# Recognizing a charged surface on an S4 domain

A surface rich in lysine and arginine poses an awkward problem: its charges are already well solvated, and a partner must compensate for the water it displaces. The site studied here, on an RNA-binding S4 domain-containing protein, mixed such residues with isoleucines and exposed backbone. The starting partner was a 78-residue minibinder. All structures and binding effects described here were computed, not measured.

Target sequence: MTSFKINSEYIELIKLLKACGVAENGGHAQAMVDAGDIRVNGEIEKRKRAKLKPGDKVETPQGSITIE

Starting binder: MSKEELKRRAKILRDLFREGDPRKRAILRRRLRIFRRHIRRYLKGNISLQAQFSMDDGEDDETVAATLQDFIDYLNAQ

Computed backbone of the complex, before any changes:
């Protein structure tokens, strides 16, 4: 499990996926989200610009990321 | 580049991406690639903010415009 610290109230899902290296770019991040490959707090997340806040847990095919 | 110049250029690009004129797409994407380097330089040393305001060619125009607006809001709060 990996953590990602943010300096703001939130980070958008596709920005997180890119920053963590799970997605190569925004297009790849969007495709992963559209395919249902990403869960946020246990639920499949289909919104590419979903706002992730400290405490949220993101599950990806490459592992889990906790927002801090 | 100064905070005020970054804000001015971000507002111009935001509005152009919101307009979505297909005749301007290639030029606008080139301007975005140049401008994002200035953003990254301004945010040097802050990995999370660089991630928050990242933009690339794979993101659609609406997402780019929203990111530029978020950056403008960040600069206004500085």
């Amino acid at each position: 499990m990996t953590s990602f610290k943010i300096n703001s109230e939130y980070i958008e899902l596709i920005k997180l996926l890119k920053a963590c290296g799970v997605a190569e770019n925004g297009g790849h991040a969007q495709a992963m989200v559209d395919a249902g490959d990403i869960r946020v707090n246990g639920e499949i997340e289909k919104r590419k610009r979903a706002k992730l806040k400290p405490g949220d847990k993101v599950e990806t095919p490459q592992g889990s990321i906790t927002i801090e | 580049m100064s905070k005020e110049e970054l804000k001015r250029r971000a507002k111009i690009l935001r509005d152009l991406f919101r307009e979505g004129d297909p005749r301007k797409r290639a030029i606008l994407r080139r301007r975005l690639r140049i401008f994002r380097r200035h953003i990254r330089r301004y945010l040097k040393g802050n990995i999370s903010l660089q991630a928050q305001f990242s933009m690339d060619d794979g993101e659609d125009d609406e997402t780019v415009a929203a990111t530029l607006q978020d950056f403008i809001d960040y600069l206004n709060a500085q």

Mutations were always made in the binder, and each trial was built on and compared with the running best, initially the starting design.

## The Asn7 loop and its surroundings

Trial 1 put threonine in place of Ser48, tryptophan in place of Ala66 and glutamate in place of Thr67. On the target, Ser48 had hydrogen-bonded to Asn7, Ala66 had grazed Arg49, and Thr67 had hydrogen-bonded to Lys15. Under these mutations, predicted affinity fell sharply. No reliable complex emerged, so the cause remained open.

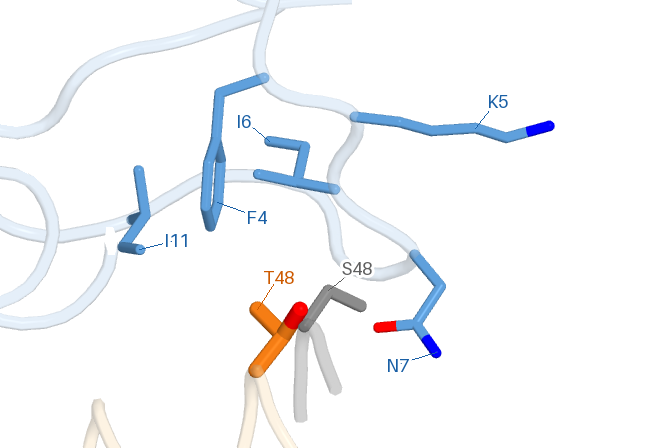
Threonine in place of Ser48 near target Ile6 and Asn7, with the old side chain gray, the new one orange and target residues blue. Throughout, dashed lines are the polar contacts of just the one model drawn; the discussion ignores those that don't recur across predictions.

Trial 2 put alanine in place of Ser48, glutamine in place of Ala66 and tyrosine in place of Glu59, which had formed salt bridges with target Lys15 and Lys18. The swap left a weaker predicted binder. Gln66 gained a hydrogen bond to target Arg49, but Tyr59 offered only packing and Ala48 no hydrogen bonds. The lost polar contacts probably outweighed the gains.

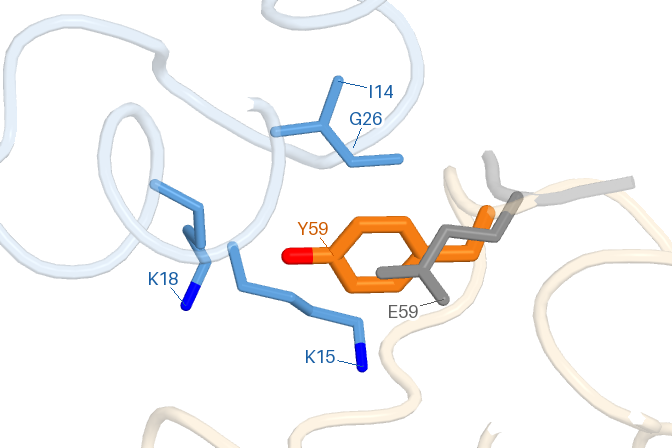
Tyrosine in place of Glu59, beside target Lys15 and Lys18.

Trial 3 placed leucine at Asn46 and phenylalanine at Leu49, both neighbors of target Asn7, with arginine in place of Asp60, the partner of target Lys48. This binder was expected to bind far less avidly than the running best. Its placement was uncertain, but arginine plausibly turned an attraction into repulsion.

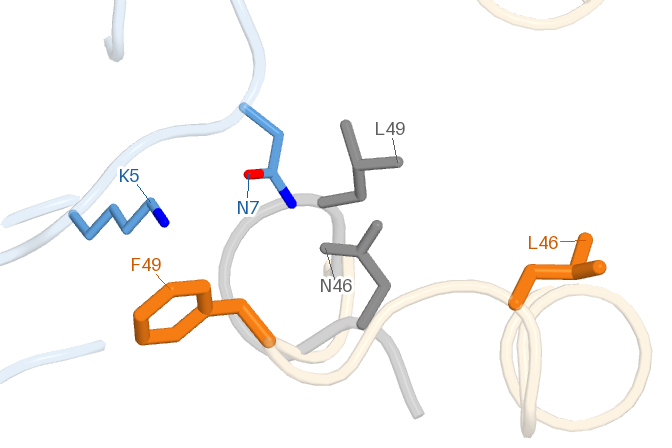
Phenylalanine at 49 and leucine at 46 near target Asn7, overlaid on the earlier pose.

Trial 4 put asparagine in place of both Ser48 and Gln52, which had hydrogen-bonded to target Asn7 and Ser8, respectively. The modelled effect was to reduce binding greatly, leaving no dependable structure. Polarity alone apparently could not substitute for side-chain geometry.

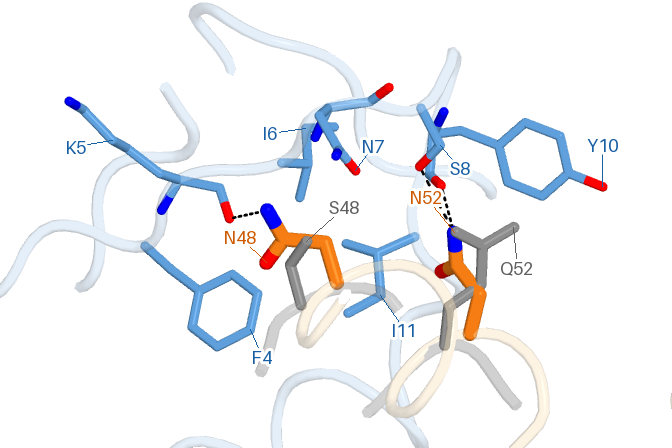
Asparagines at 48 and 52, near target Asn7 and Ser8.

Trial 5 put leucine in place of Gln52, tyrosine in place of Phe53, which had no lasting target contact, and aspartate in place of the lysine-bridging Glu59. The computed verdict was a gain, and all three were carried forward. Leu52 packed against target Tyr10 and Ile11, Asp59 kept only the Lys18 bridge, and Tyr53 stayed unengaged. Covering nonpolar surface may have helped, although no mutation was tested alone.

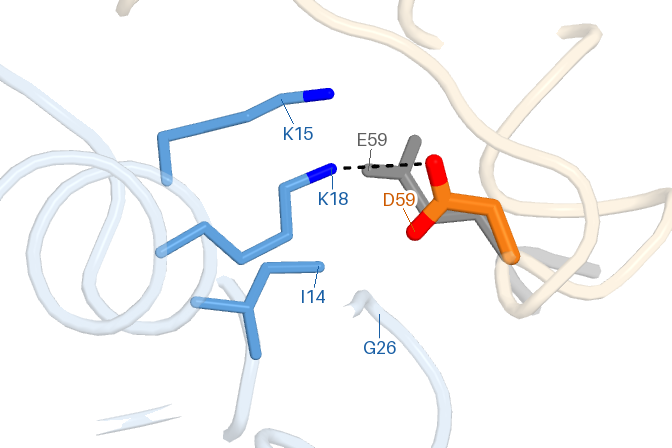
Aspartate in place of Glu59, near target Lys15 and Lys18.

## The binder's acidic loop

Trial 6 put leucine in place of Asp56 and serine in place of Asp60. Asp56 had engaged target Lys18, Asn25 and the Gly26 backbone, while Asp60 had bridged to target Lys48. According to the model, the pair greatly lowered affinity. No convincing complex formed, plausibly because neither replacement could make a salt bridge.

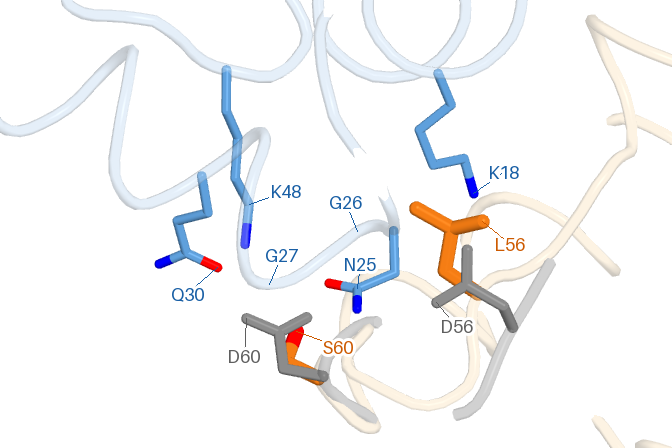
Leucine at 56 and serine at 60 near target Lys18 and Lys48, overlaid on the earlier pose.

Trial 7 put glutamine in place of Ser48, aspartate in place of Ser54 and tyrosine in place of Gly58. The latter two had used their backbones to bond with target Lys15 and Gly27. Predicted affinity moved upward, making this the running best. Both backbone bonds survived, while Asp54 added a salt bridge to target Lys18 and Tyr58 rested against Asn25. These additions seemingly outweighed a looser contact at position 48 and lost contacts with target Tyr10 and Arg49.

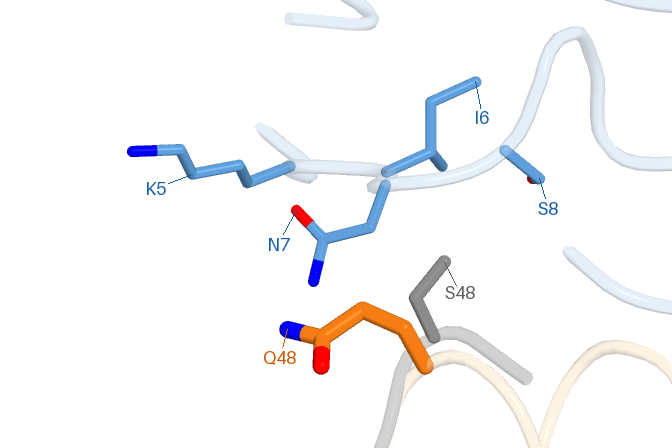
Glutamine in place of Ser48, beside target Lys5, Ile6 and Asn7.

Trial 8 put asparagine in place of Asp56, glutamate in place of Asp60 and tyrosine in place of Thr63, a hydrogen-bond partner of target Lys48. The variant was expected to bind much less avidly and could not be placed reliably. Lost charge, extra length or crowding could each have contributed.

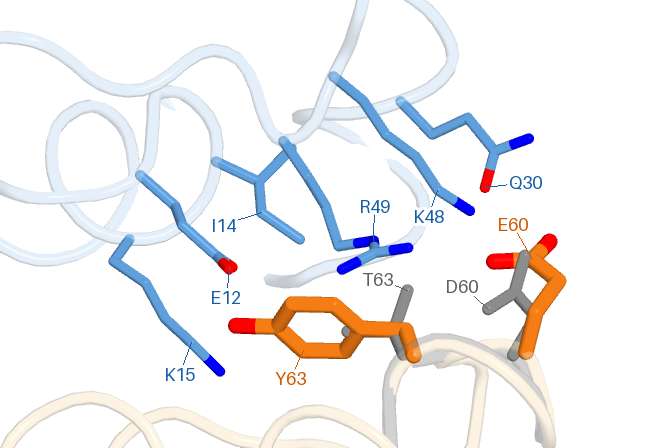
Glutamate at 60 and tyrosine at 63 near target Lys48 and Arg49, overlaid on the earlier pose.

Trial 9 put tryptophan in place of Asp54, serine in place of Tyr58 and tyrosine in place of Met55, which had brushed target Lys15 and Lys18. Together they cut modelled binding severely. The new contacts were uncertain, but a carboxylate for Lys18 and a ring for target Asn25 were both gone.

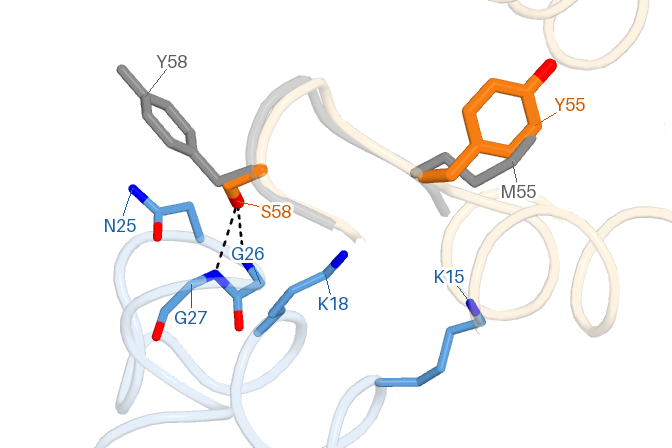
Serine at 58 and tyrosine at 55, near target Lys18 and Asn25.

Trial 10 put methionine in place of Asp54 and glutamate in place of Asp56, both partners of target Lys18, with isoleucine in place of Thr67, a partner of Lys15. The predicted verdict was a large loss, without a trustworthy complex. Disrupted polar bonds to both lysines were a possible cause.

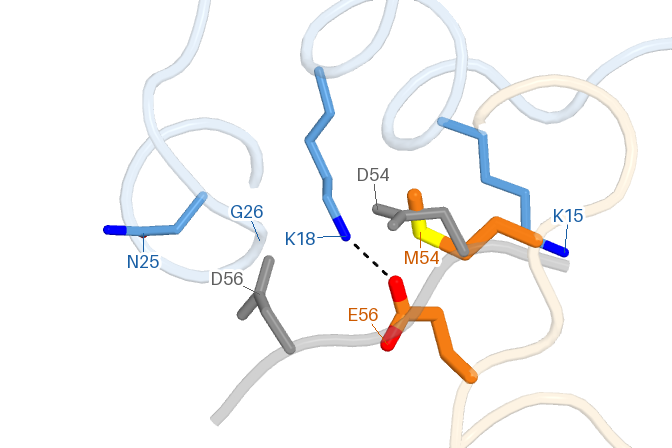
Methionine at 54 and glutamate at 56, near target Lys15 and Lys18.

Trial 11 put proline in place of Asp59 and asparagine in place of Asp60, which had paired with target Lys18 and Lys48. The model indicated much lower affinity and no settled binding mode. Two negative charges had disappeared, and proline may also have distorted the loop.

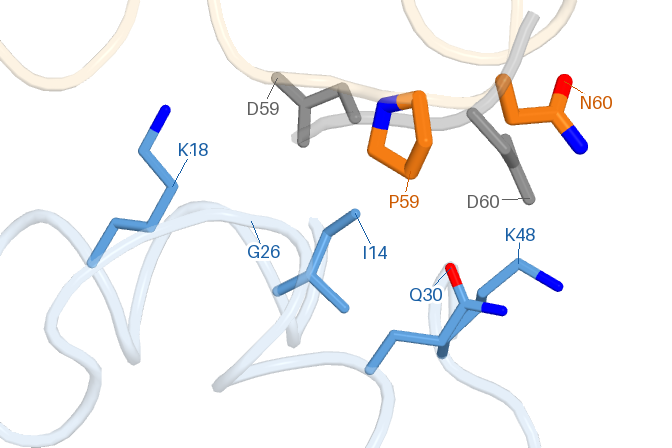
Proline at 59 and asparagine at 60, near target Lys18 and Lys48.

## The helices flanking the loop

Trial 12 put valine in place of Thr63, which had hydrogen-bonded to target Lys48, and isoleucine in place of Val64, which had no persistent target contact. Computed affinity rose, and both mutations joined the running best. Val63 packed against target Ile14, Lys48 and Arg49, while Ile64 remained uninvolved. Lysine and arginine have hydrocarbon stems, which probably suited valine, though an indirect contribution from Ile64 could not be excluded.

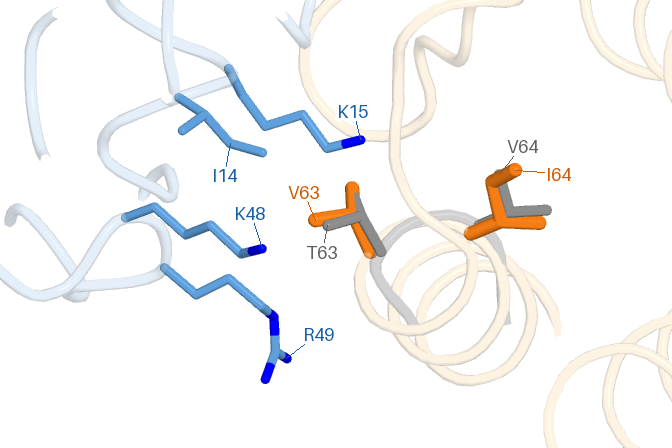
Valine at 63 and isoleucine at 64, with target Ile14, Lys48 and Arg49.

Trial 13 put histidine in place of both the loosely engaged Gln48 and Tyr58, and aspartate in place of Leu52, which had covered target Ile11. The exchange left a far weaker predicted binder. His48 gained a hydrogen bond to the target's Lys5 backbone, His58 preserved the tyrosine's contacts, and Asp52 bonded to target Ser8. Lost nonpolar packing at Ile11 was a likely cost.

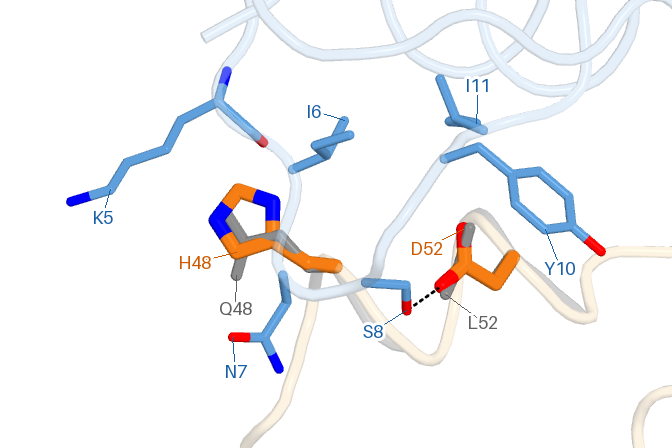
Aspartate at 52 and histidine at 48, near target Lys5, Ser8 and Ile11.

Trial 14 put valine in place of Gln48, asparagine in place of Asp56 and arginine in place of Ala66. Only Asp56 had made substantial contacts. Binding was expected to be far less avid, and no clear arrangement emerged. Losing a salt bridge and adding positive charge near target Arg49 were both plausible penalties.

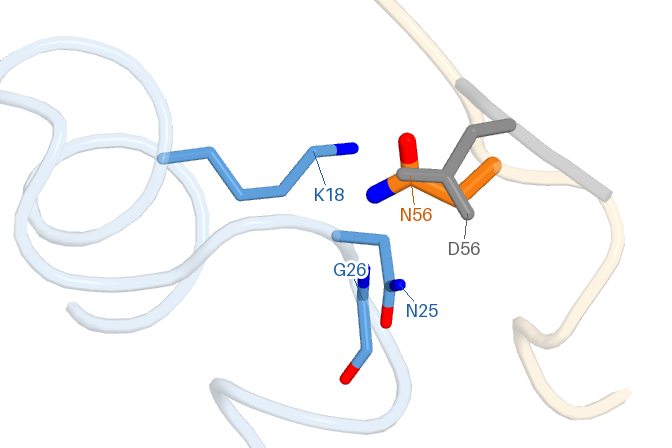
Asparagine in place of Asp56 near target Lys18, Asn25 and Gly26, overlaid on the earlier pose.

Trial 15 put tryptophan in place of Ala51, which had skimmed target Lys15 and Ala19, and glutamate in place of both Met55 and Ala66, also marginal contacts. The effect was a steep drop in modelled binding, with no credible complex. Tryptophan may have been too large, and extra acids did not compensate.

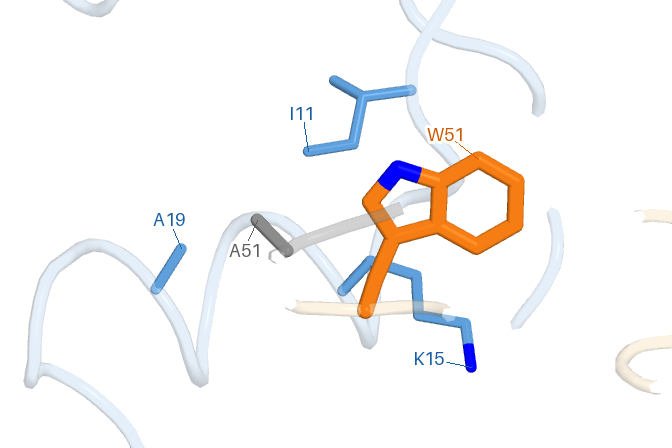
Tryptophan in place of Ala51 near target Ile11, Lys15 and Ala19, overlaid on the earlier pose.

## Around target Ile11, Asn25 and Glu12

Trial 16 put asparagine in place of Leu52 and glycine in place of Tyr58, residues that had lain against target Ile11 and Asn25. The computed verdict was a loss. Asn52 hydrogen-bonded to target Ser8, binder Asn46 bonded to target Asn7, and Gly58 kept the backbone bond to Gly27. The added hydrogen bonds apparently did not repay the lost packing.

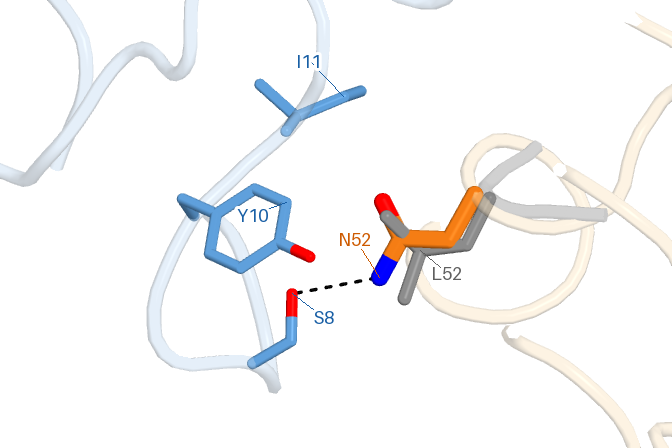
Asparagine in place of Leu52, near target Ser8, Tyr10 and Ile11.

Trial 17 again put glycine in place of Tyr58, now with glutamate in place of Ala66 and aspartate in place of Glu62, a salt-bridge partner of target Lys48. By the model's estimate, affinity fell greatly. Asp62 kept the bridge and Glu66 leaned on target Arg49. Only the Asn25 packing was visibly lost, so the contacts did not explain the size of the drop.

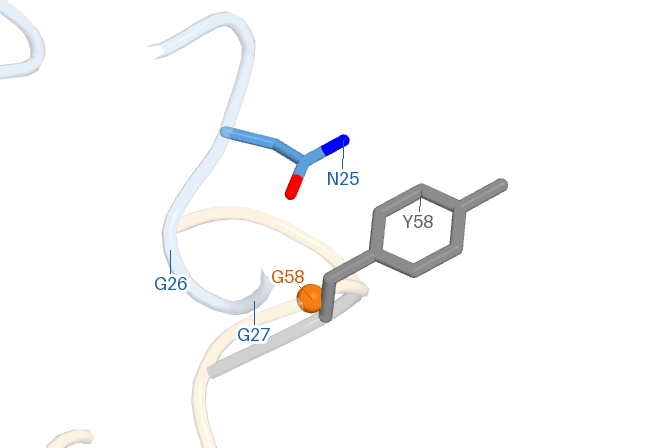
Glycine in place of Tyr58, beside target Asn25, Gly26 and Gly27.

Trial 18 put asparagine in place of Asp54, which had bridged to target Lys18, and histidine in place of Asp70, which had sat near the like-charged target Glu12. Predicted affinity moved far downward, and the binder's position became uncertain. Any relief of repulsion may have been outweighed by losing the bridge.

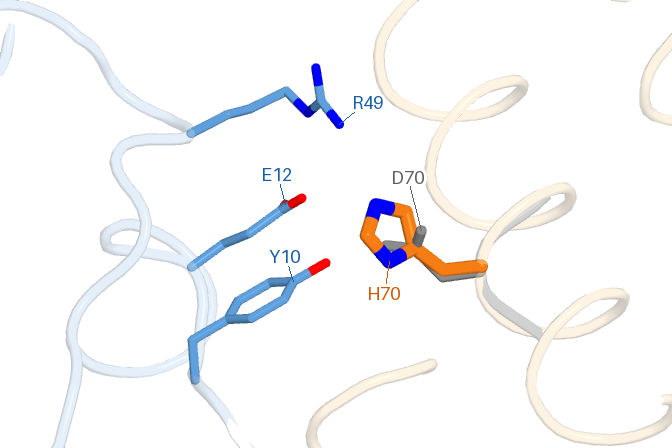
Histidine in place of Asp70 near target Tyr10, Glu12 and Arg49, overlaid on the earlier pose.

## The interface as a whole

The best design came from trial 12. It differed from the start by Gln48, Leu52, Tyr53, Asp54, Tyr58, Asp59, Val63 and Ile64, and was predicted to bind far better, with a confidently modelled interface.

Final binder: MSKEELKRRAKILRDLFREGDPRKRAILRRRLRIFRRHIRRYLKGNIQLQALYDMDDYDDDEVIAATLQDFIDYLNAQ

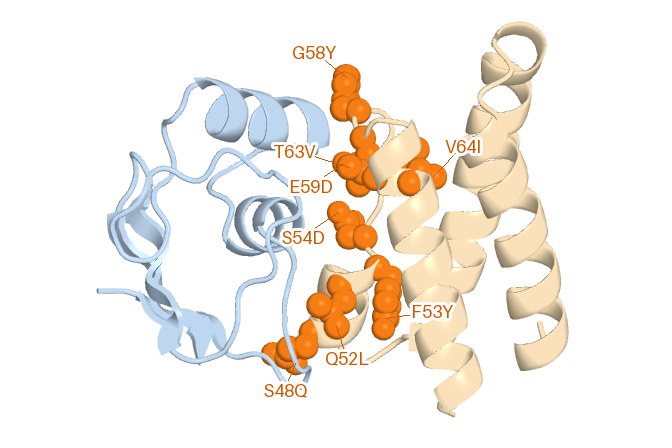
The final complex, with the target pale blue, the binder pale orange and side chains that differ from the start as orange spheres.

The predictions favored carboxylates gathered around two target lysines: binder Asp54, Asp56 and Asp59 at Lys18, and Asp60 and Glu62 at Lys48. Around these they favored packing, with leucine at 52 against target Ile11, tyrosine at 58 against Asn25, and valine at 63 against Ile14, Lys48 and Arg49. Hydrogen bonds from binder Thr67 to target Lys15, and from the binder's loop to target Lys15, Gly26 and Gly27, completed the interface.

They disfavored combinations that removed the loop's negative charges, made position 52 polar, replaced Thr67 or put tryptophan at 51 or 66. Because mutations always came in groups, these preferences remained inferences, but they pointed to well-placed acids supported by modest nonpolar packing.